# Redesigning a minibinder for Acinetobacter TonB

The target is the energy transducer TonB from Acinetobacter.

Target sequence: MRTRFYTIILAFLSPLGHATSNIPDVPVSVVYNPIITITPDRYNESFPERLPVRLLINELGRVERVIYPENTPQKYKELVDSNMKQAKFTPYLKQGVAVKSVVPFTVRFTIQTEYDYNGDLGE

Starting minibinder: MKSDAEILKIYATLFEGEEPVDGLIAKIRRYFPGITEEEAEAIVEAFLDNDKEEFLRLVREAQQ

Backbone model:
Amino acid sequence: MRTRFYTIILAFLSPLGHATSNIPDVPVSVVYNPIITITPDRYNESFPERLPVRLLINELGRVERVIYPENTPQKYKELVDSNMKQAKFTPYLKQGVAVKSVVPFTVRFTIQTEYDYNGDLGE
Amino acid sequence: MKSDAEILKIYATLFEGEEPVDGLIAKIRRYFPGITEEEAEAIVEAFLDNDKEEFLRLVREAQQ
Repeated sequence: MRTRFYTIILAFLSPLGHATSNIPDVPVSVVYNPIITITPDRYNESFPERLPVRLLINELGRVERVIYPENTPQKYKELVDSNMKQAKFTPYLKQGVAVKSVVPFTVRFTIQTEYDYNGDLGE
Repeated sequence: MKSDAEILKIYATLFEGEEPVDGLIAKIRRYFPGITEEEAEAIVEAFLDNDKEEFLRLVREAQQ
């Protein structure tokens, strides 16, 4: 190592934490989490309250892709995809540089109870 | 050269929580030495698509 002289200097007893700083990684943080509403279209229809996903978040803090568990119904994928386009995050900072990252995220649904104000919609 | 069972175990454990995508690519290259960066990127893309069959297919192809 051509910097062996540096190693000898490092043996000085006093320099506690001389400024060989590591810039720590900074995890993603939520800036805006859209409200995702489900309106049941049939009595007793079962909806998940939570859907664990992974998010691919780009260098600008935007969701590029939602990654779903196996057997997620397609209609929930379409609903979540459309709403997560509006979500905003701080990006992952790797040594101060914004990079693409994958993060765990739990989608929560707000269930809006439908009421029948047009009980007979006709034909 | 890893077996199908070993490959699928890697698929199930590849994600350790929040991490940068280039970290996933580096993990893939460590698990499958000798593959190219481009092959590792395609394998990670299959992982991000949650496409287990494509992940397995791409790893088999890359190990040949």

All structures and binding outcomes here came from computer predictions, not from lab measurements.

Candidate 1. The thing to know about G17K is that it was predicted to weaken the interaction with the target. The new lysine, in a binder loop, only grazed the target's V102 and P104, as glycine had. The binder's F15 gained a backbone hydrogen bond to target R54 but left V103 and P104, and binder F47 came off R54. That lost packing may have been the cost.

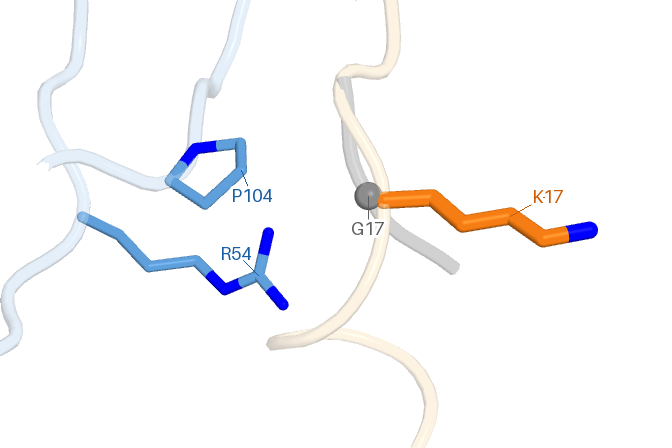
G17K near target R54 and P104, with the old side chain gray, the new one orange and target residues blue. Throughout, dashed lines are the polar contacts of just the one model drawn; the text counts only contacts that most of the models share.

Candidate 2. With F47L+D49R, the modelled complex was more stable. Both changes sat in the binder's third helix. F47 had rested against target R54, whereas leucine only brushed I67. D49 had formed a salt bridge with target R65, whereas arginine hardly reached R65 or I67. Binder F15 shifted as before, gaining the backbone bond to R54 and leaving V103 and P104. These contacts did not explain the gain, but the pair became part of the working design.

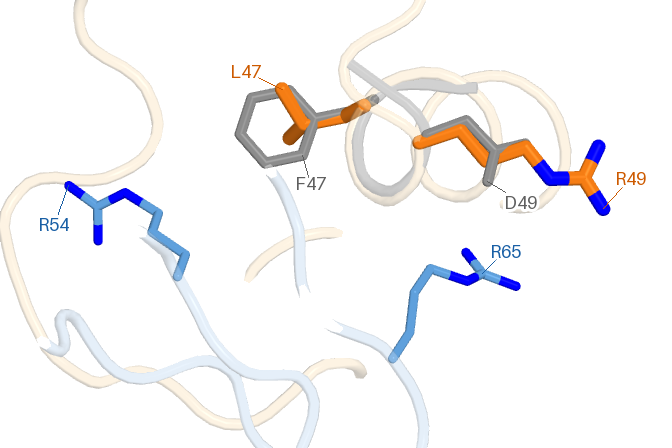
F47L+D49R with target R54 and R65.

Candidate 3. Next came E18K+E19D, in the loop after the binder's first helix: probably far looser than the working design. E18 had nestled against the target's P27, Y92 and V103 and hydrogen bonded to the backbone of V28. Lysine, which cannot accept such a bond, lay against V103 and P104 instead. D19 kept the backbone-to-backbone bond with target V102, making position 18 the likelier culprit.

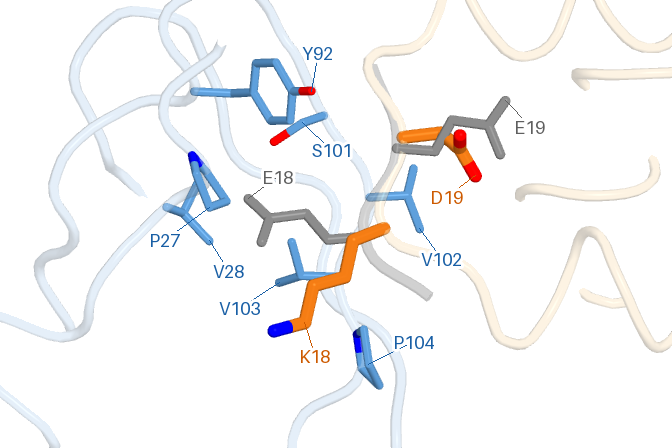
E18K+E19D with target P27, V28, Y92 and V102 to P104.

Candidate 4. For G17W+E19R, the predicted binding outlook was strongly negative. Tryptophan did little more than skim target R54. Arginine kept the backbone bond to target V102 and leaned on Y92, while the binder's unchanged E18 lost its hold on P27, V28 and Y92. The larger neighbours may have pushed E18 out of place.

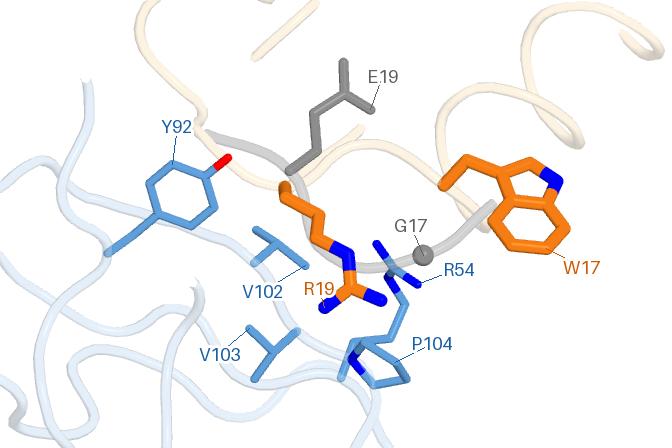
G17W+E19R with target R54, Y92 and V102 to P104.

Candidate 5. P20T+N50L was predicted to weaken the interaction greatly. In the binder's loops, P20 had sat against target Y92, and N50 had hydrogen bonded to the backbone of target Y68. Threonine lacks proline's rigidity, and a leucine side chain cannot hydrogen bond. Either could have mattered, but the variant had no reliable pose to inspect.

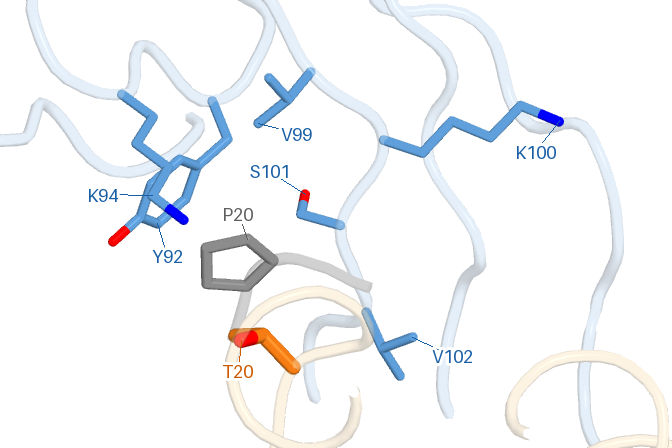
P20T laid onto the earlier design's pose, near target Y92, K94 and V99 to V102.

Candidate 6. Once the binder acquired G17K+K52N, the computed complex was much less stable. K17 again made only glancing contact. In the fourth helix, K52 had formed a salt bridge with target E70, which the shorter, neutral asparagine scarcely reached. The bridge from binder E45 to target R65 also vanished, so lost charge pairing was a plausible cause.

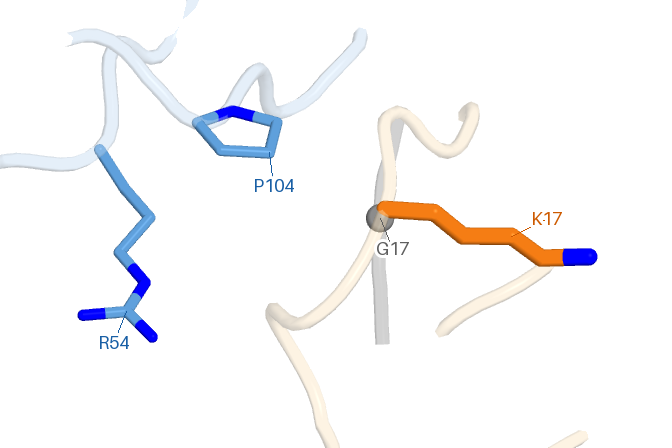
G17K with target R54 and P104.

Candidate 7. E45R+K52Y came out as probably much looser than the working design. E45, in the third helix, had paired with target R65, and K52 with target E70. Neither replacement found a steady contact, as might be expected when arginine faces arginine and tyrosine offers no charge. Binder L24 and L48 gained packing on target V102 and L56 respectively, apparently too little to compensate.

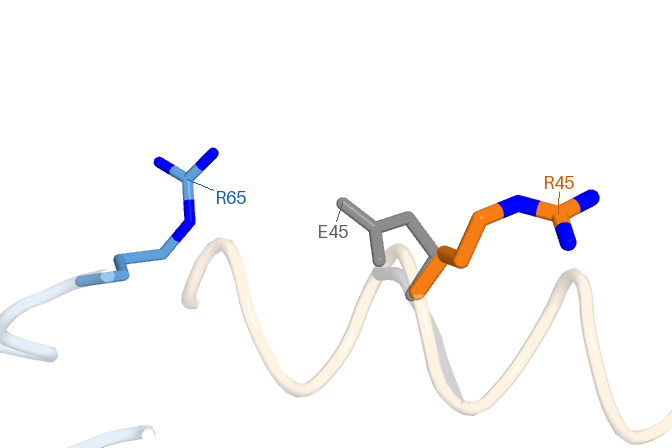
E45R with target R65.

Candidate 8. The binding forecast for E19Q was negative. The backbone bond to target V102 survived, and binder L48 even gained contact with target L56, so the contacts gave no explanation. Since glutamine is nearly glutamate's shape, the negative charge may have helped at longer range.

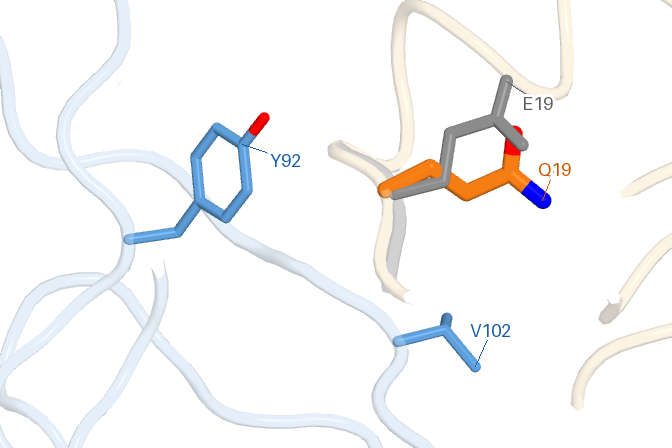
E19Q with target Y92 and V102.

Candidate 9. The thing about E18V+L47Y was that it sharply weakened the modelled interaction. Valine kept the packing on target P27, Y92 and V103 but lost the hydrogen bond to V28. Where L47 had only brushed target I67, tyrosine lay against R54 and hydrogen bonded to it. Binder F15 regained target V103 and P104, but binder N50 let go of Y68. The two lost bonds to the target's backbone seemed to outweigh the additions.

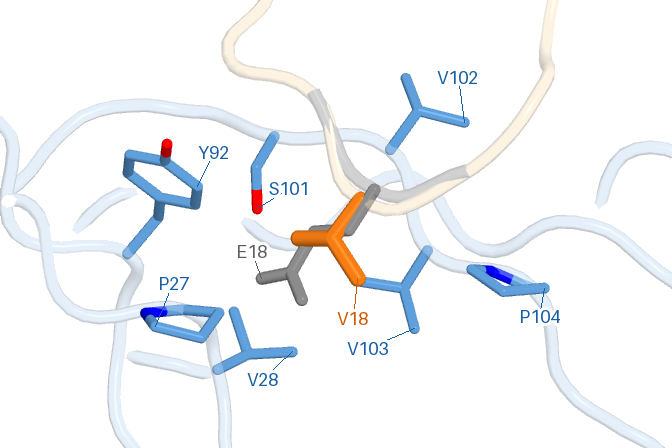
E18V with target P27, V28, Y92 and V103.

Candidate 10. Given G17F+L48F, the complex was expected to be less stable. F17 remained at the fringe of target V102 and P104. L48, in the third helix, had packed against target I67 and V102, with its backbone bonded to R65. Phenylalanine spread across L56, R65, I67 and V102 but lost that bond. Wider coverage did not evidently mean a better fit, though either change could have been responsible.

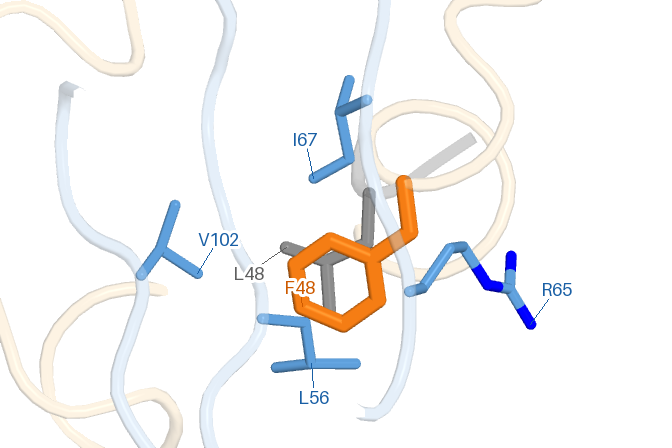
L48F with target L56, R65, I67 and V102.

Candidate 11. Then came F15Q+K52R: probably tighter than the working design. In the first helix, glutamine kept the backbone bond to target R54 but gave up phenylalanine's packing on R54 and V102. R52 preserved the salt bridge to target E70, and binder R49 settled against target R65. A polar residue may have suited the charged R54, or arginine may have paired better with E70. Both changes were carried forward.

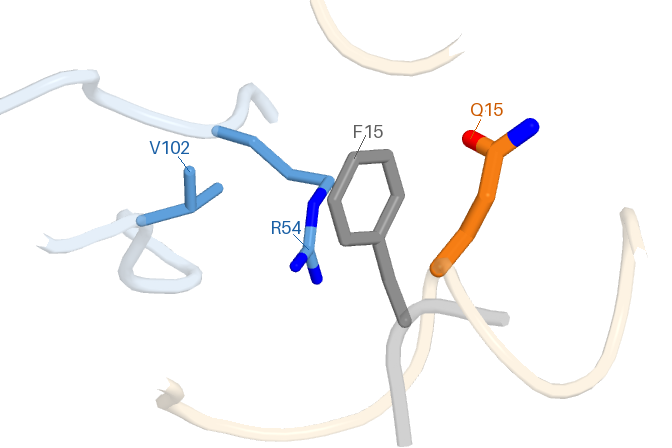
F15Q with target R54 and V102.

Candidate 12. For Q15H+E19Q, the computed outlook was unfavorable. Both positions kept their backbone bonds, to target R54 and V102 respectively. Binder R49 drew away from target R65, losing some packing but also a close approach of like charges. E19Q had already cost something alone, so histidine was not necessarily to blame.

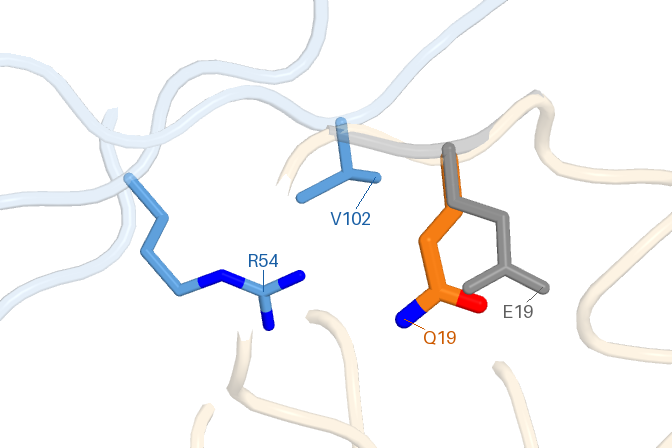
E19Q with target R54 and V102.

Candidate 13. E45S was predicted to weaken the interaction severely. Serine, short and uncharged, made no steady contact where glutamate had bridged to target R65. Binder N50 gained packing on target I67, and the like charges of binder R49 and target R65 separated, yet neither rescued it. This single change was the clearest evidence that the salt bridge mattered.

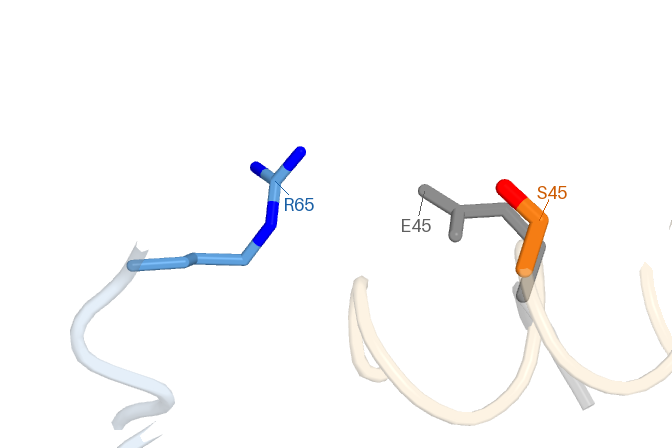
E45S with target R65.

Candidate 14. With E18D+R52V, the predicted complex became far less stable. Aspartate kept the charge and still touched target P27 and V103, but it lost Y92 and the bond to V28, perhaps because it is one carbon shorter. Valine gave up the bridge to target E70, and binder G17 lost a backbone bond to target R54. The blame could not be divided.

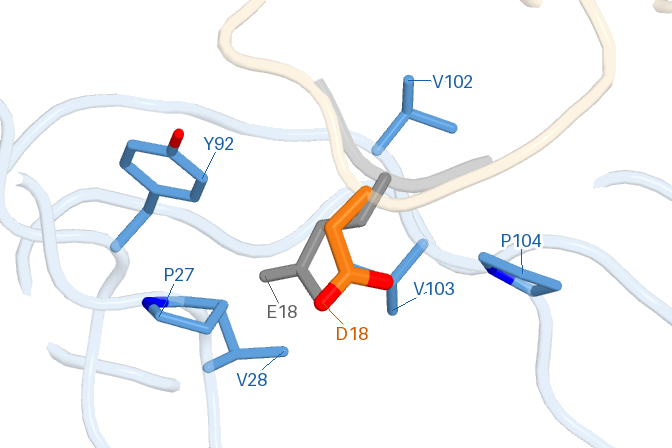
E18D with target P27, V28, Y92 and V103.

Candidate 15. Q15D+L24I was flagged as probably far looser than the working design. Aspartate traded the backbone bond to target R54 for packing and a salt bridge there, while I24, in the second helix, pressed on target V102, which leucine had only grazed. However, binder G17 lost its bond to R54, L48 left V102 and R49 stopped packing on R65. The new contacts may have displaced more useful ones.

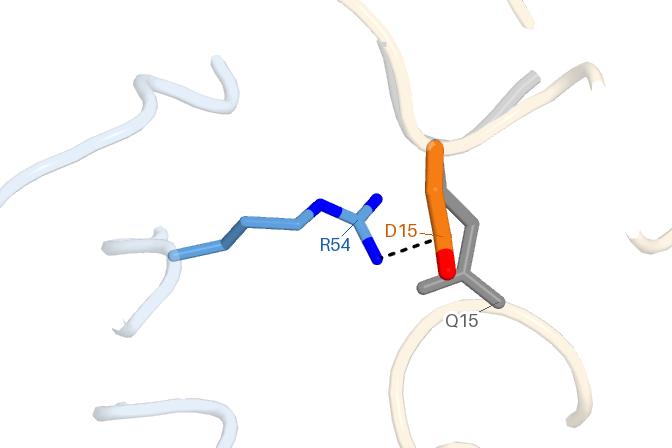
Q15D with target R54.

Candidate 16. The modelled binding outlook for E18R+P20G was very poor. No trustworthy pose emerged, so the new contacts were unknown. The pair reversed the charge of the residue that had bonded to target V28 and swapped the rigid proline beside target Y92 for flexible glycine, which could have unsettled the whole loop.

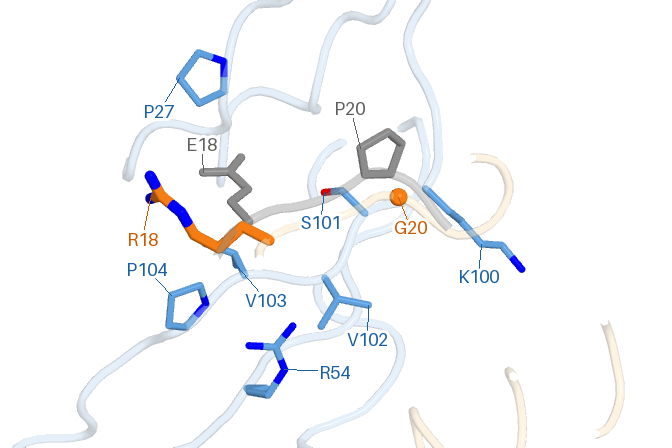
E18R+P20G laid onto the earlier design's pose, near target P27, R54 and K100 to P104.

Candidate 17. The thing to know about G17K here is that it strengthened the predicted interaction. Lysine lost glycine's backbone bond to target R54 and only skimmed V102 and P104. Around it, though, binder Q15 exchanged its backbone bond for side-chain bonding and packing with R54, and binder L47 gained a backbone bond to R54. The change that had hurt the starting design now helped, perhaps because R54 had different partners at binder positions 15 and 47. It joined the working design.

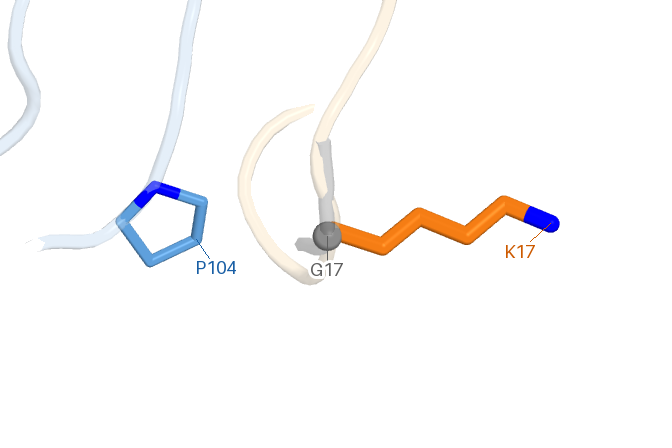
G17K with target P104.

Candidate 18. With Q15H+N50A, the complex was computed to be much less stable. Histidine still lay against target R54 but bonded through its backbone rather than its side chain, and binder K17 gained a backbone bond to R54 as L47 lost one. Alanine could not replace the hydrogen bond from N50 to target Y68, a likely contributor to the drop.

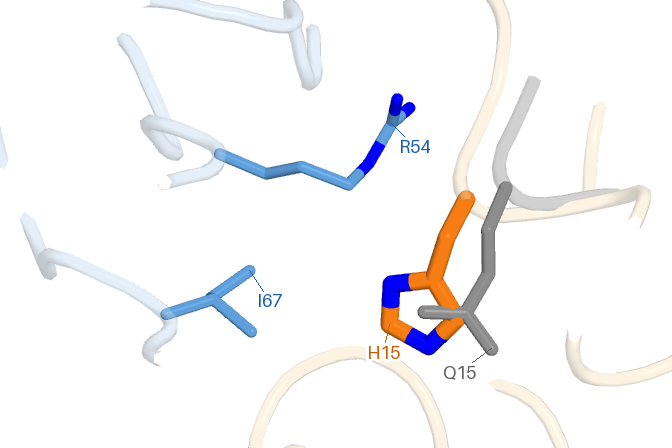
Q15H with target R54 and I67.

Candidate 19. E45D+L48E looked, by prediction, far looser than the working design, and yielded no dependable pose. Aspartate may have been too short for the salt bridge to target R65, and glutamate put a charge where leucine had met the target's hydrophobic I67 and V102.

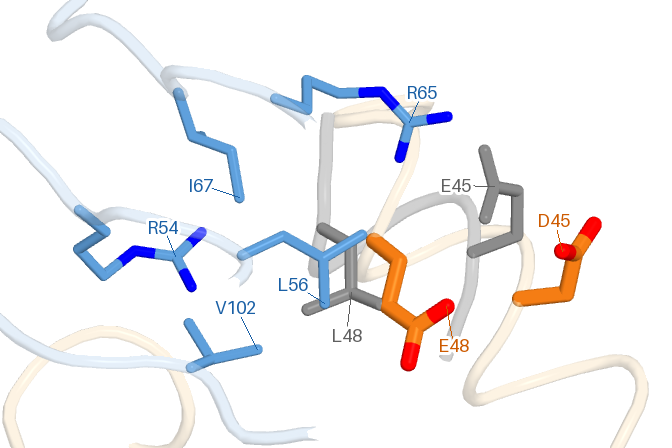
E45D+L48E laid out with target R54, L56, R65, I67 and V102.

The best design overall was candidate 17, carrying F15Q+G17K+F47L+D49R+K52R. It was predicted to bind far better than the start, with a confidently modelled interface.

Final sequence: MKSDAEILKIYATLQEKEEPVDGLIAKIRRYFPGITEEEAEAIVEALLRNDREEFLRLVREAQQ

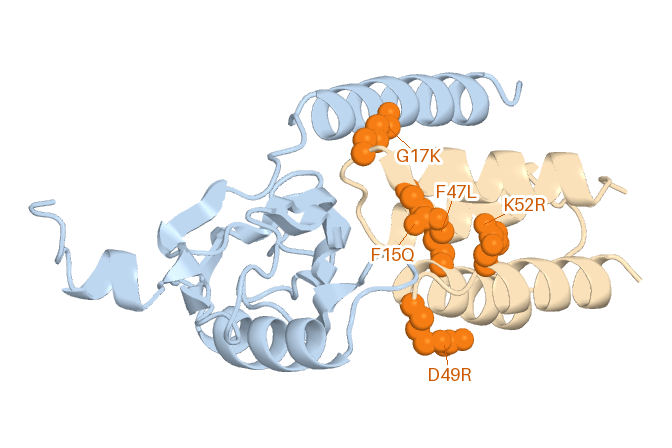
The final complex, with the target pale blue, the binder pale orange and the changed side chains as orange spheres.

The predictions favored a binder that followed the target's strand edge, with the backbones of binder E19 and V21 bonded to target V102 and K100. They favored glutamate at binder position 18, long enough to pack against target P27, Y92 and V103 while bonding to V28. Glutamate was also preferred at 19, and P20 stayed against target Y92, while binder D22 paired with target K94 in the final model.

On the other side of the interface, they favored binder E45 for its salt bridge to target R65, a hydrophobic leucine at 48 against target I67 and V102, and N50 for its bond to the backbone of target Y68. Target R54 was best served by a neutral, polar Q15 and the backbone of L47, with K17 helping only in that setting. Designs with a positive residue at binder position 52 fared better, although its bridge to target E70 was not among the final model's main contacts.

The predictions argued against removing the charge at binder positions 19 or 45. Less directly, since these changes came in pairs, they argued against replacing E18, P20 or N50, putting aromatics at 17, or adding bulk or charge at 48. Extra contacts tended not to pay when established hydrogen bonds or salt bridges were lost.